# Designing a minibinder for ketosteroid isomerase

The target is ketosteroid isomerase from Mesorhizobium sp.

Target sequence: MSDTPNVEAAKGFFEAQRGDGLDAAINGYVHPDFRFVVSCVCNDELRALIPWAGYEHRGCEGYRRLITLLFSEYQSLACETTRFTDAGNQVFVEGHFRLRHRETAKIAESDFLVRLEMRNGRIVMGQMYENTAAIAEARRAD

Starting binder: NSELLAQLRRYREAIRRDMEAAEEAAEEEGGEEAAAEYSSNFFISEEELEKLLDKMLEEYEAAQQ

Folding the sequences together gives this model.
Amino acid sequence: MSDTPNVEAAKGFFEAQRGDGLDAAINGYVHPDFRFVVSCVCNDELRALIPWAGYEHRGCEGYRRLITLLFSEYQSLACETTRFTDAGNQVFVEGHFRLRHRETAKIAESDFLVRLEMRNGRIVMGQMYENTAAIAEARRAD
Amino acid sequence: NSELLAQLRRYREAIRRDMEAAEEAAEEEGGEEAAAEYSSNFFISEEELEKLLDKMLEEYEAAQQ
């Protein structure tokens, strides 16, 4: 059974990020009003523990900053999407990651869920749900 | 601020070291399998990450002036 148009767009976004680069993914698949959240918004305690979580990253520049901050600290040992589910104007993306903090050498491992809101065939909002306790602990020096 | 800039510089160097270590391990262990694990970032390649981080460092350095 073929993917729906929204699932095709979501898959294309992640494939373009890895292959053609972040700008190609943004220009090809993302709505101008794009926003991205790790975990939740308006959470200063979480932001203090994880610099890219607890607030909204606005626009394409905000997303670039998020990706840069995250992977400047974490080496990806495994990171993949495993299931895309069409839910009308949303796509849910399941996956998992295994990351190594570049300074502490601690491992952060998690399943994750990304909720994507779609508008006119483009991604207008994303929210990543993950094991933030694992991420915060791996950043902490012993 | 200057503390954030110092952190980003350390991470920039750590990325370089991690890339070198992965290349070395691939050469020692017979390549294809080790290289595949190293390149498994679905969100961004290491090459693009280096470019974006270099740009961020330049911007922060300019703002500190």

Nothing here is measured: every structure and every effect on binding is a model's prediction.

## Mutant 1: Q7R

Q7, in the binder's first helix, has no steady target contact. Where does Q7R stand in predicted binding relative to the parent, meaning the best design so far?

Result: Behind the parent, which stays.

Arginine finds no steady partner either, so the contacts leave the loss unexplained.

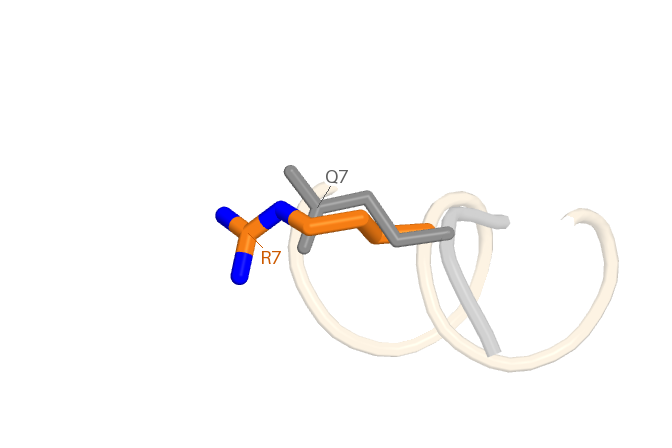
Q7R with no target residue nearby; close-ups show old side chains in gray, new ones in orange and target residues in blue. Each close-up shows one of several predicted models, with close polar atoms joined by dashes; the text counts only contacts that most of the models share.

## Mutant 2: L49V

L49, in the binder's third helix, rests against target T68 and F71. Is L49V estimated to strengthen, weaken or preserve binding?

Result: Strengthens, by this estimate. This becomes the parent.

Valine keeps only F71. Binder F43 gains target Q17 and binder L52 gains target L22, while binder F42 trades target F14, C79 and T81 for S76. The shorter side chain may let its neighbors settle more comfortably.

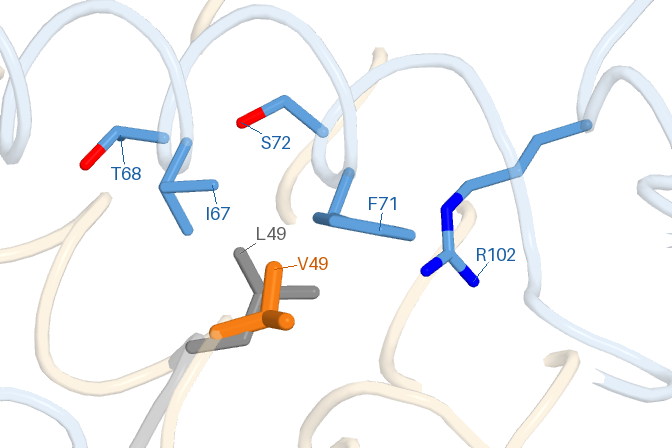
L49V near target T68 and F71.

## Mutant 3: Q7R and E46L

Binder Q7 lacks a steady partner, while E46, in the third helix, forms a salt bridge with target R102. Is this pair predicted to be neutral for binding?

Result: No, it is strongly detrimental. The parent stays.

No reliable binding pose emerges. Losing the salt bridge is a plausible cause, but this mutant cannot separate the swaps.

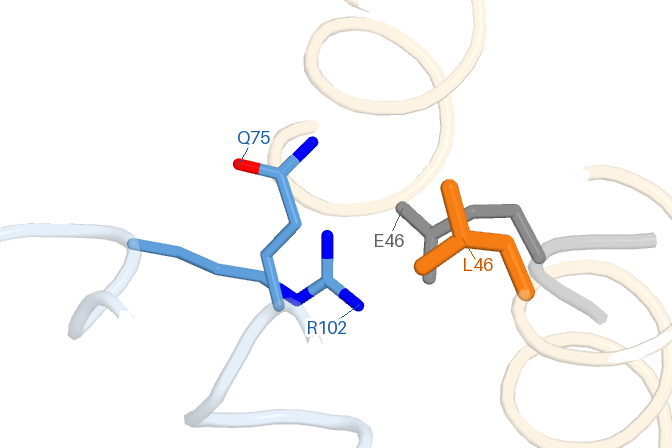
E46L overlaid on the parent's pose, near target Q75 and R102.

## Mutant 4: E46L

Here the binder's E46, partner of target R102, changes alone. Is E46L expected to make the binder stickier?

Result: No, far less sticky. The parent stays.

The pose is again uncertain, so E46L is damaging by itself. Leucine cannot balance the arginine's positive charge, which probably explains the loss.

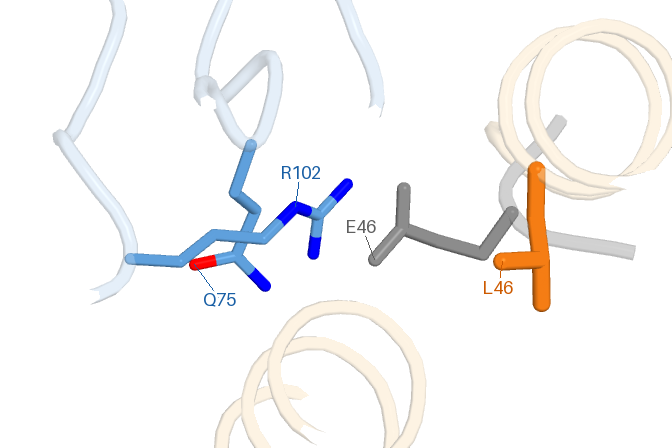
E46L superimposed on the parent's pose, beside target Q75 and R102.

## Mutant 5: V49M and L52V

In the binder's third helix, V49 touches target F71, and L52 touches target L22 and T68. Where does this mutant stand in predicted binding?

Result: Far behind the parent, which stays.

The binder shifts. M49 meets target T68 and F71, while V52 exchanges L22 for R65. Binder R10 loses its salt bridge to target E103. Redistributing bulk along the helix may disturb its seating, though neither swap is isolated.

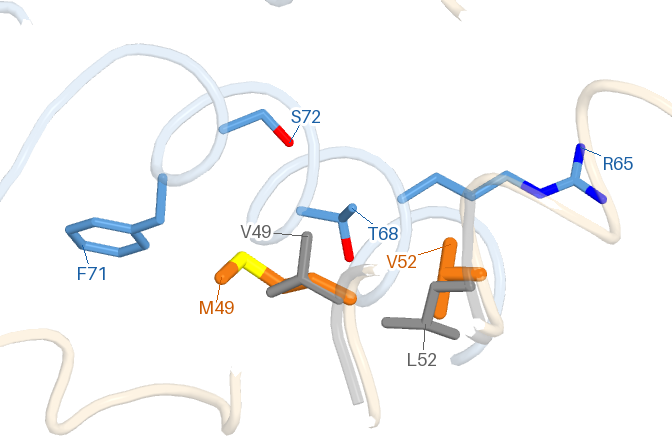
V49M and L52V near target R65, T68 and F71, with the old binder overlaid on the new pose.

## Mutant 6: N41I and L52T

Binder loop residue N41 makes a backbone-to-backbone hydrogen bond with target C79, and binder L52 lies against target L22 and T68. Does the model expect these swaps to strengthen, weaken or preserve binding?

Result: It expects much weaker binding. The parent stays.

The model cannot place the binder confidently. Branched isoleucine might strain the loop, or small, polar threonine might leave target L22 uncovered.

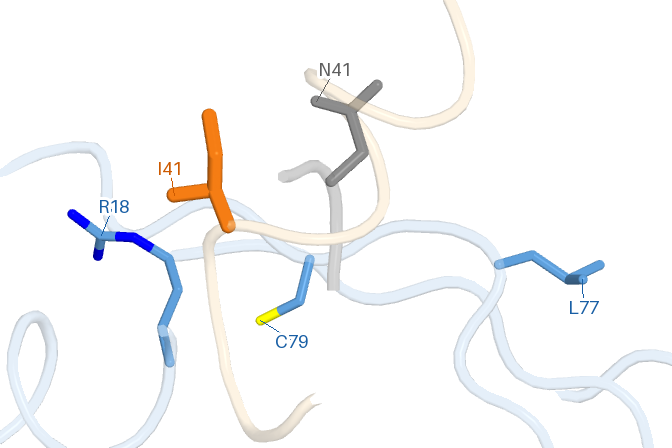
N41I near target R18, L77 and C79.

## Mutant 7: L53M

L53, in the binder's third helix, contacts target T68. Is L53M a neutral change for predicted binding?

Result: Yes, about neutral. The parent stays.

Methionine touches target S72 instead. Flexible and similar in size to leucine, it seems to trade one contact for an equivalent one.

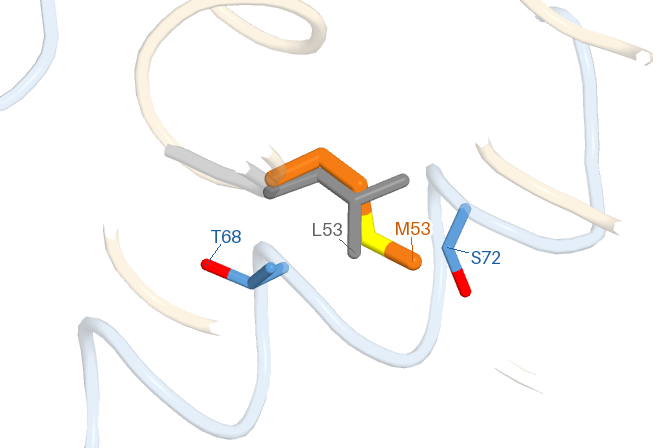
L53M beside target T68 and S72.

## Mutant 8: L53F

The same binder leucine, against target T68, now becomes aromatic. Does L53F make the modelled binder stickier?

Result: No, much less sticky. The parent stays.

There is no dependable pose. Since methionine is tolerated, the rigid ring is probably too bulky for the space beside the target's helix.

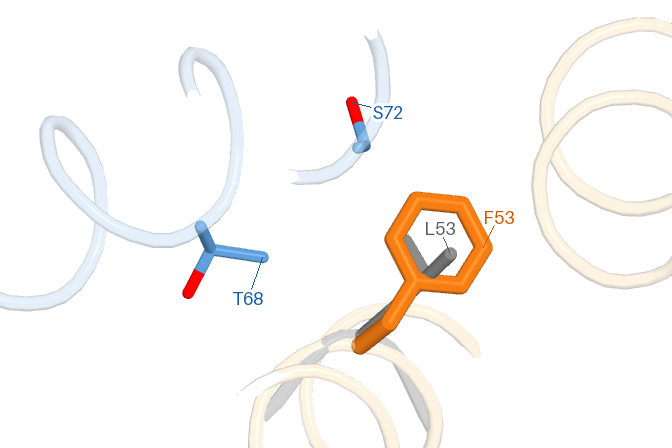
L53F beside target T68 and S72.

## Mutant 9: I15V and V49L

Binder I15, in the first helix, leans on target R102, and binder V49 on target F71. How does this mutant compare with the parent in predicted binding?

Result: Behind it. The parent stays.

Both contacts survive, but binder N41 loses its backbone bond to target C79 and binder L52 loses target L22. Restoring leucine is the likelier culprit, given mutant 2, although the swaps come together.

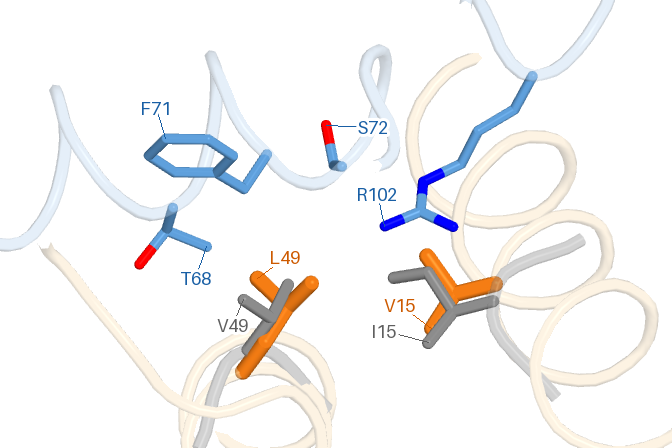
I15V and V49L near target F71 and R102.

## Mutant 10: Y11L and E46D

Y11, in the binder's first helix, touches target S72, E73, H101 and E103. Binder E46 pairs with target R102. Are these swaps estimated to strengthen, weaken or preserve binding?

Result: They strengthen it, by this estimate. This becomes the parent, retaining V49.

L11 gives up only H101. D46 keeps the salt bridge and adds a hydrogen bond to target Q75, while binder Q7 gains one to target E73. The shorter side chains may allow a snugger fit, but neither can be credited alone.

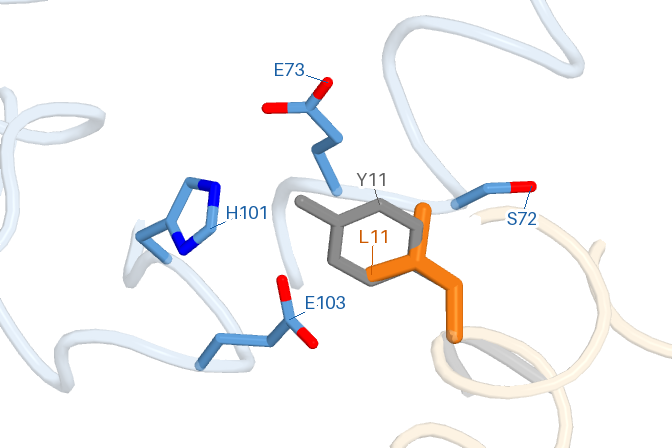
Y11L among target S72, E73, H101 and E103.

## Mutant 11: D18L and M56Y

D18, in the binder's first helix, touches target Q75 and forms salt bridges with R100 and R102. M56, in its third helix, touches target R65, T68 and L69. Is the pair neutral for computed binding?

Result: No, it is highly detrimental. The parent stays.

No convincing pose is found. Removing an acid from two arginines could be responsible, as could crowding by the tyrosine.

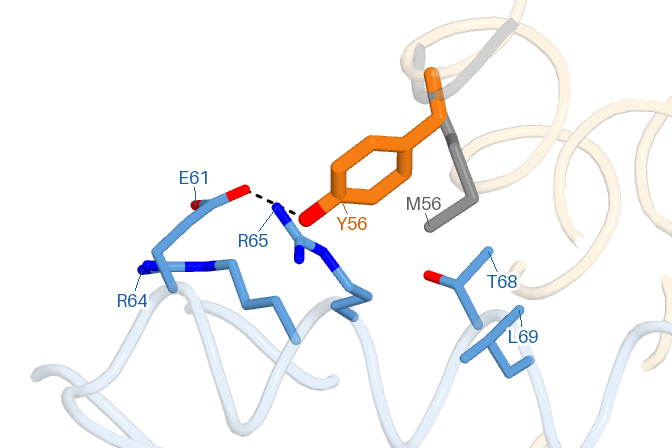
M56Y near target R65, T68 and L69.

## Mutant 12: D46L

Binder D46 hydrogen-bonds to target Q75 and pairs with R102. Is D46L predicted to make the binder stickier?

Result: No, far less sticky. The parent stays.

The pose becomes unreliable, as with E46L. Leucine resembles aspartate in shape but can form neither bond, suggesting that charge and polarity matter here.

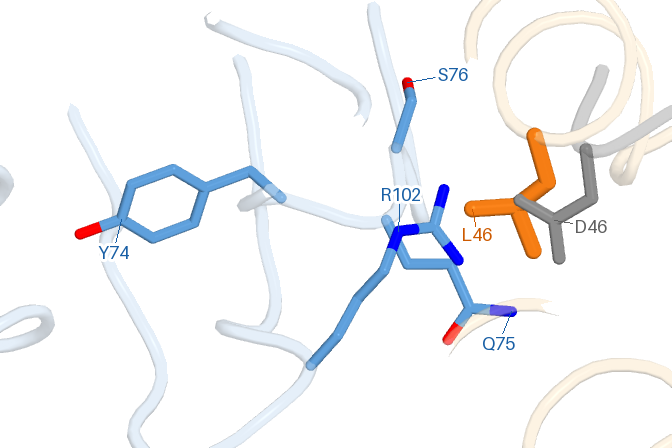
D46L overlaid on the parent's pose, near target Q75 and R102.

## Mutant 13: I15V

Binder I15 now touches both target S72 and R102. Where does I15V alone stand in predicted binding?

Result: About level with the parent, which stays.

Valine keeps R102 and loses S72, which binder L53 picks up. The extra carbon seems dispensable. This supports blaming V49L in mutant 9, though the parent differs.

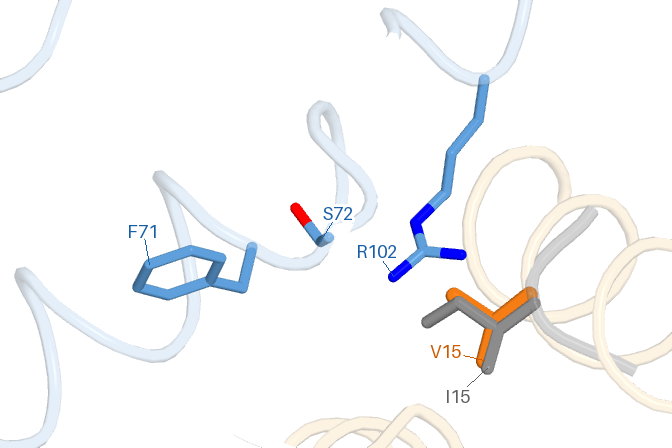
I15V near target S72 and R102.

## Mutant 14: F42L

F42, in the binder's loop, lies against target R18 and S76. What is the best estimate of how F42L affects binding?

Result: It roughly preserves it. The parent stays.

Leucine touches target S76 and L77, and its backbone hydrogen-bonds to R18. An aromatic ring appears unnecessary here.

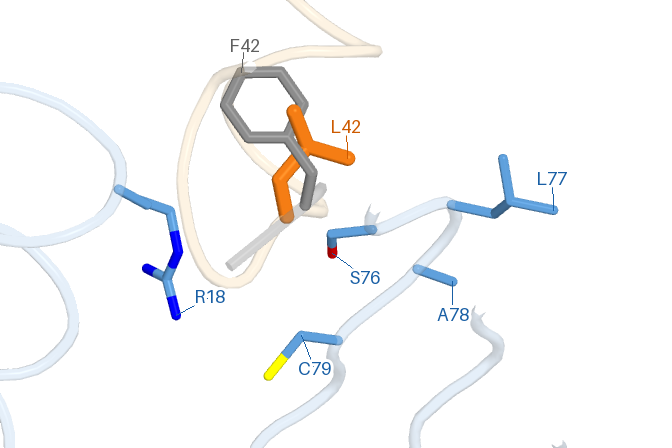
F42L near target R18, S76 and L77.

## Mutant 15: E48L

E48, in the binder's third helix, touches target G21 and hydrogen-bonds to the backbone of L22. Is E48L predicted to be neutral?

Result: No, it is detrimental. The parent stays.

Leucine touches target D20 instead. Binder S45 gains a backbone bond to target G19, but binder Y60 loses its bond to target R65. The exposed target backbone probably prefers a hydrogen-bond acceptor, which leucine's side chain lacks.

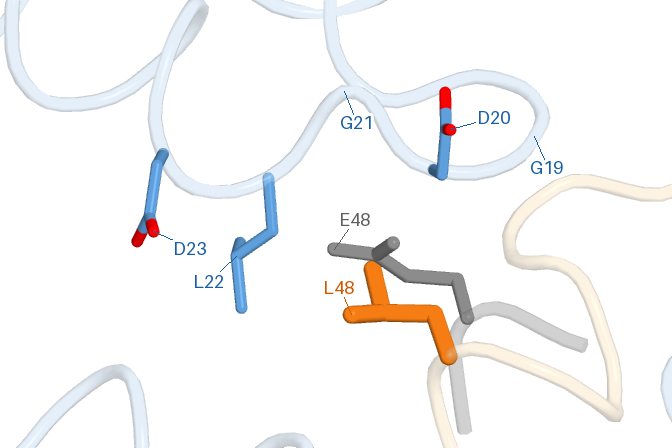
E48L beside target D20, G21 and L22.

## Mutant 16: I15T

Binder I15 offers a nonpolar surface to target S72 and R102. Is I15T expected to make the binder stickier?

Result: No, about equally sticky. The parent stays.

Threonine loses S72 but still touches R102 and adds a hydrogen bond to it. Like valine, it shares isoleucine's branched shape, which may be enough.

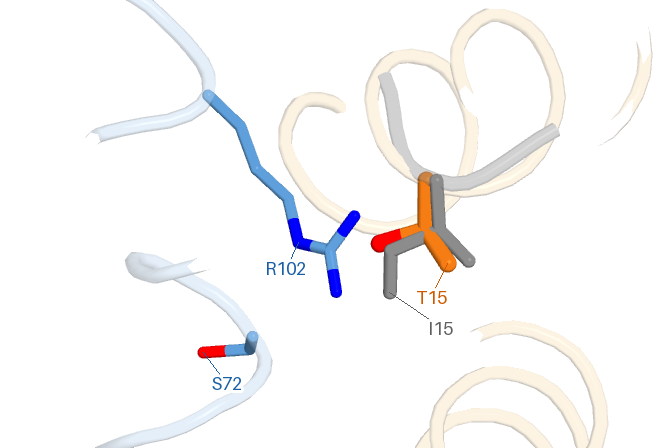
I15T near target S72 and R102.

## Mutant 17: L11H

Binder L11 sits against target S72, E73 and E103. Where does L11H stand in computed binding?

Result: Roughly level with the parent, which stays.

Histidine hydrogen-bonds to S72 and keeps E73 but loses E103. Binder Q7 also loses its bond to target E73, so gains and losses may cancel.

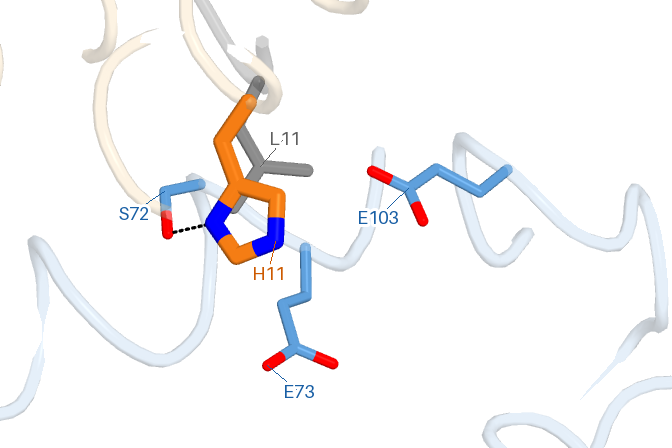
L11H near target S72, E73 and E103.

## Mutant 18: V49Y

Binder V49 makes a compact contact with target F71. Is V49Y estimated to strengthen, weaken or preserve binding?

Result: Weakens it greatly, by this estimate. The parent stays.

The binder has no trustworthy placement. Tyrosine probably overfills the site, consistent with the poorer showing of designs carrying leucine or methionine here.

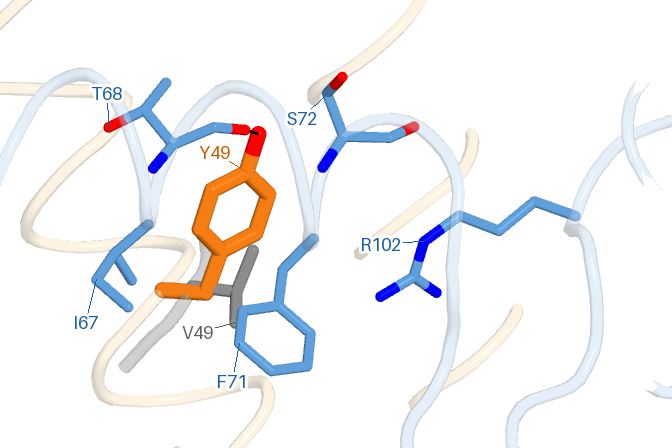
V49Y near target I67, T68 and F71.

## Mutant 19: L4F and N41S

L4, early in the binder's first helix, has no steady target contact. Binder N41 bonds to target C79, backbone to backbone. Is this pair neutral for predicted binding?

Result: Yes, about neutral. The parent stays.

F4 reaches target L69. S41 keeps the C79 bond, which needs no particular side-chain group, and adds one to the backbone of target L77. The contacts do not explain why these additions bring no gain.

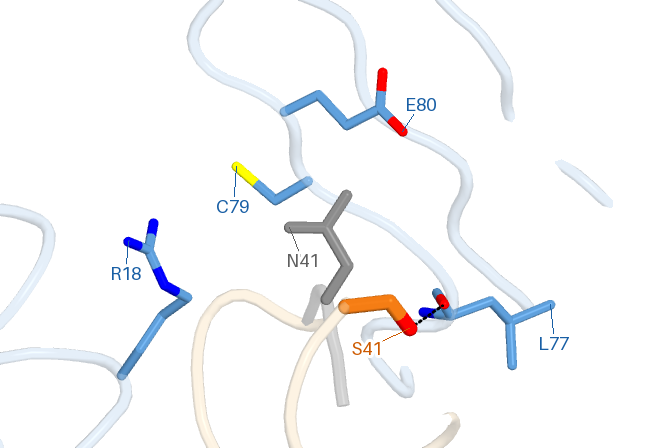
N41S near target L77 and C79.

## What the target wants

The best design is mutant 10, carrying Y11L, E46D and L49V. Its modelled interface is confident, and its predicted binding is far better than the starting binder's.

Final binder: NSELLAQLRRLREAIRRDMEAAEEAAEEEGGEEAAAEYSSNFFISDEEVEKLLDKMLEEYEAAQQ

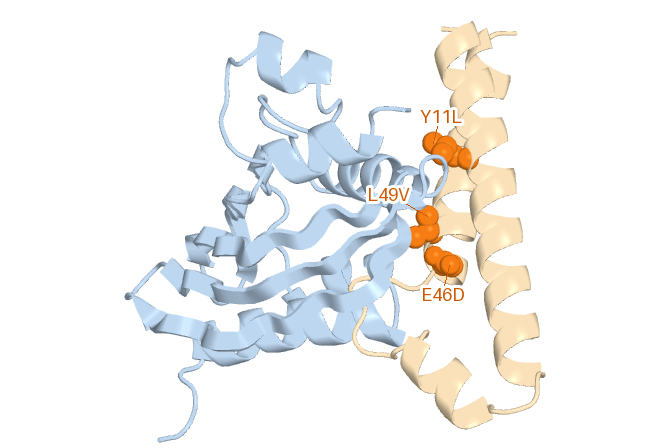
The final complex, with the target pale blue, the binder pale orange and side chains changed from the start as orange spheres.

The predictions favor an acid at binder position 46, facing target R102, and a hydrogen-bond acceptor such as glutamate at 48, facing the backbone of target L22. Leucine should be avoided at both. Binder D18, paired with target R100 and R102, also looks worth keeping, though it is never changed alone.

Against the target helix bearing T68 and F71, the predictions favor modest nonpolar side chains on the binder: valine at 49 and leucine or methionine at 53, avoiding aromatic rings at either. Binder L52 and M56 are prudent to retain, although the evidence comes only from paired swaps.

In the binder's loop, N41 holds target C79 through its backbone, and F43, never varied, touches target F14, Q17, I67, F71 and C79. There is more freedom elsewhere on the binder: predicted binding holds with leucine or histidine at 11, isoleucine, valine or threonine at 15, and phenylalanine or leucine at 42.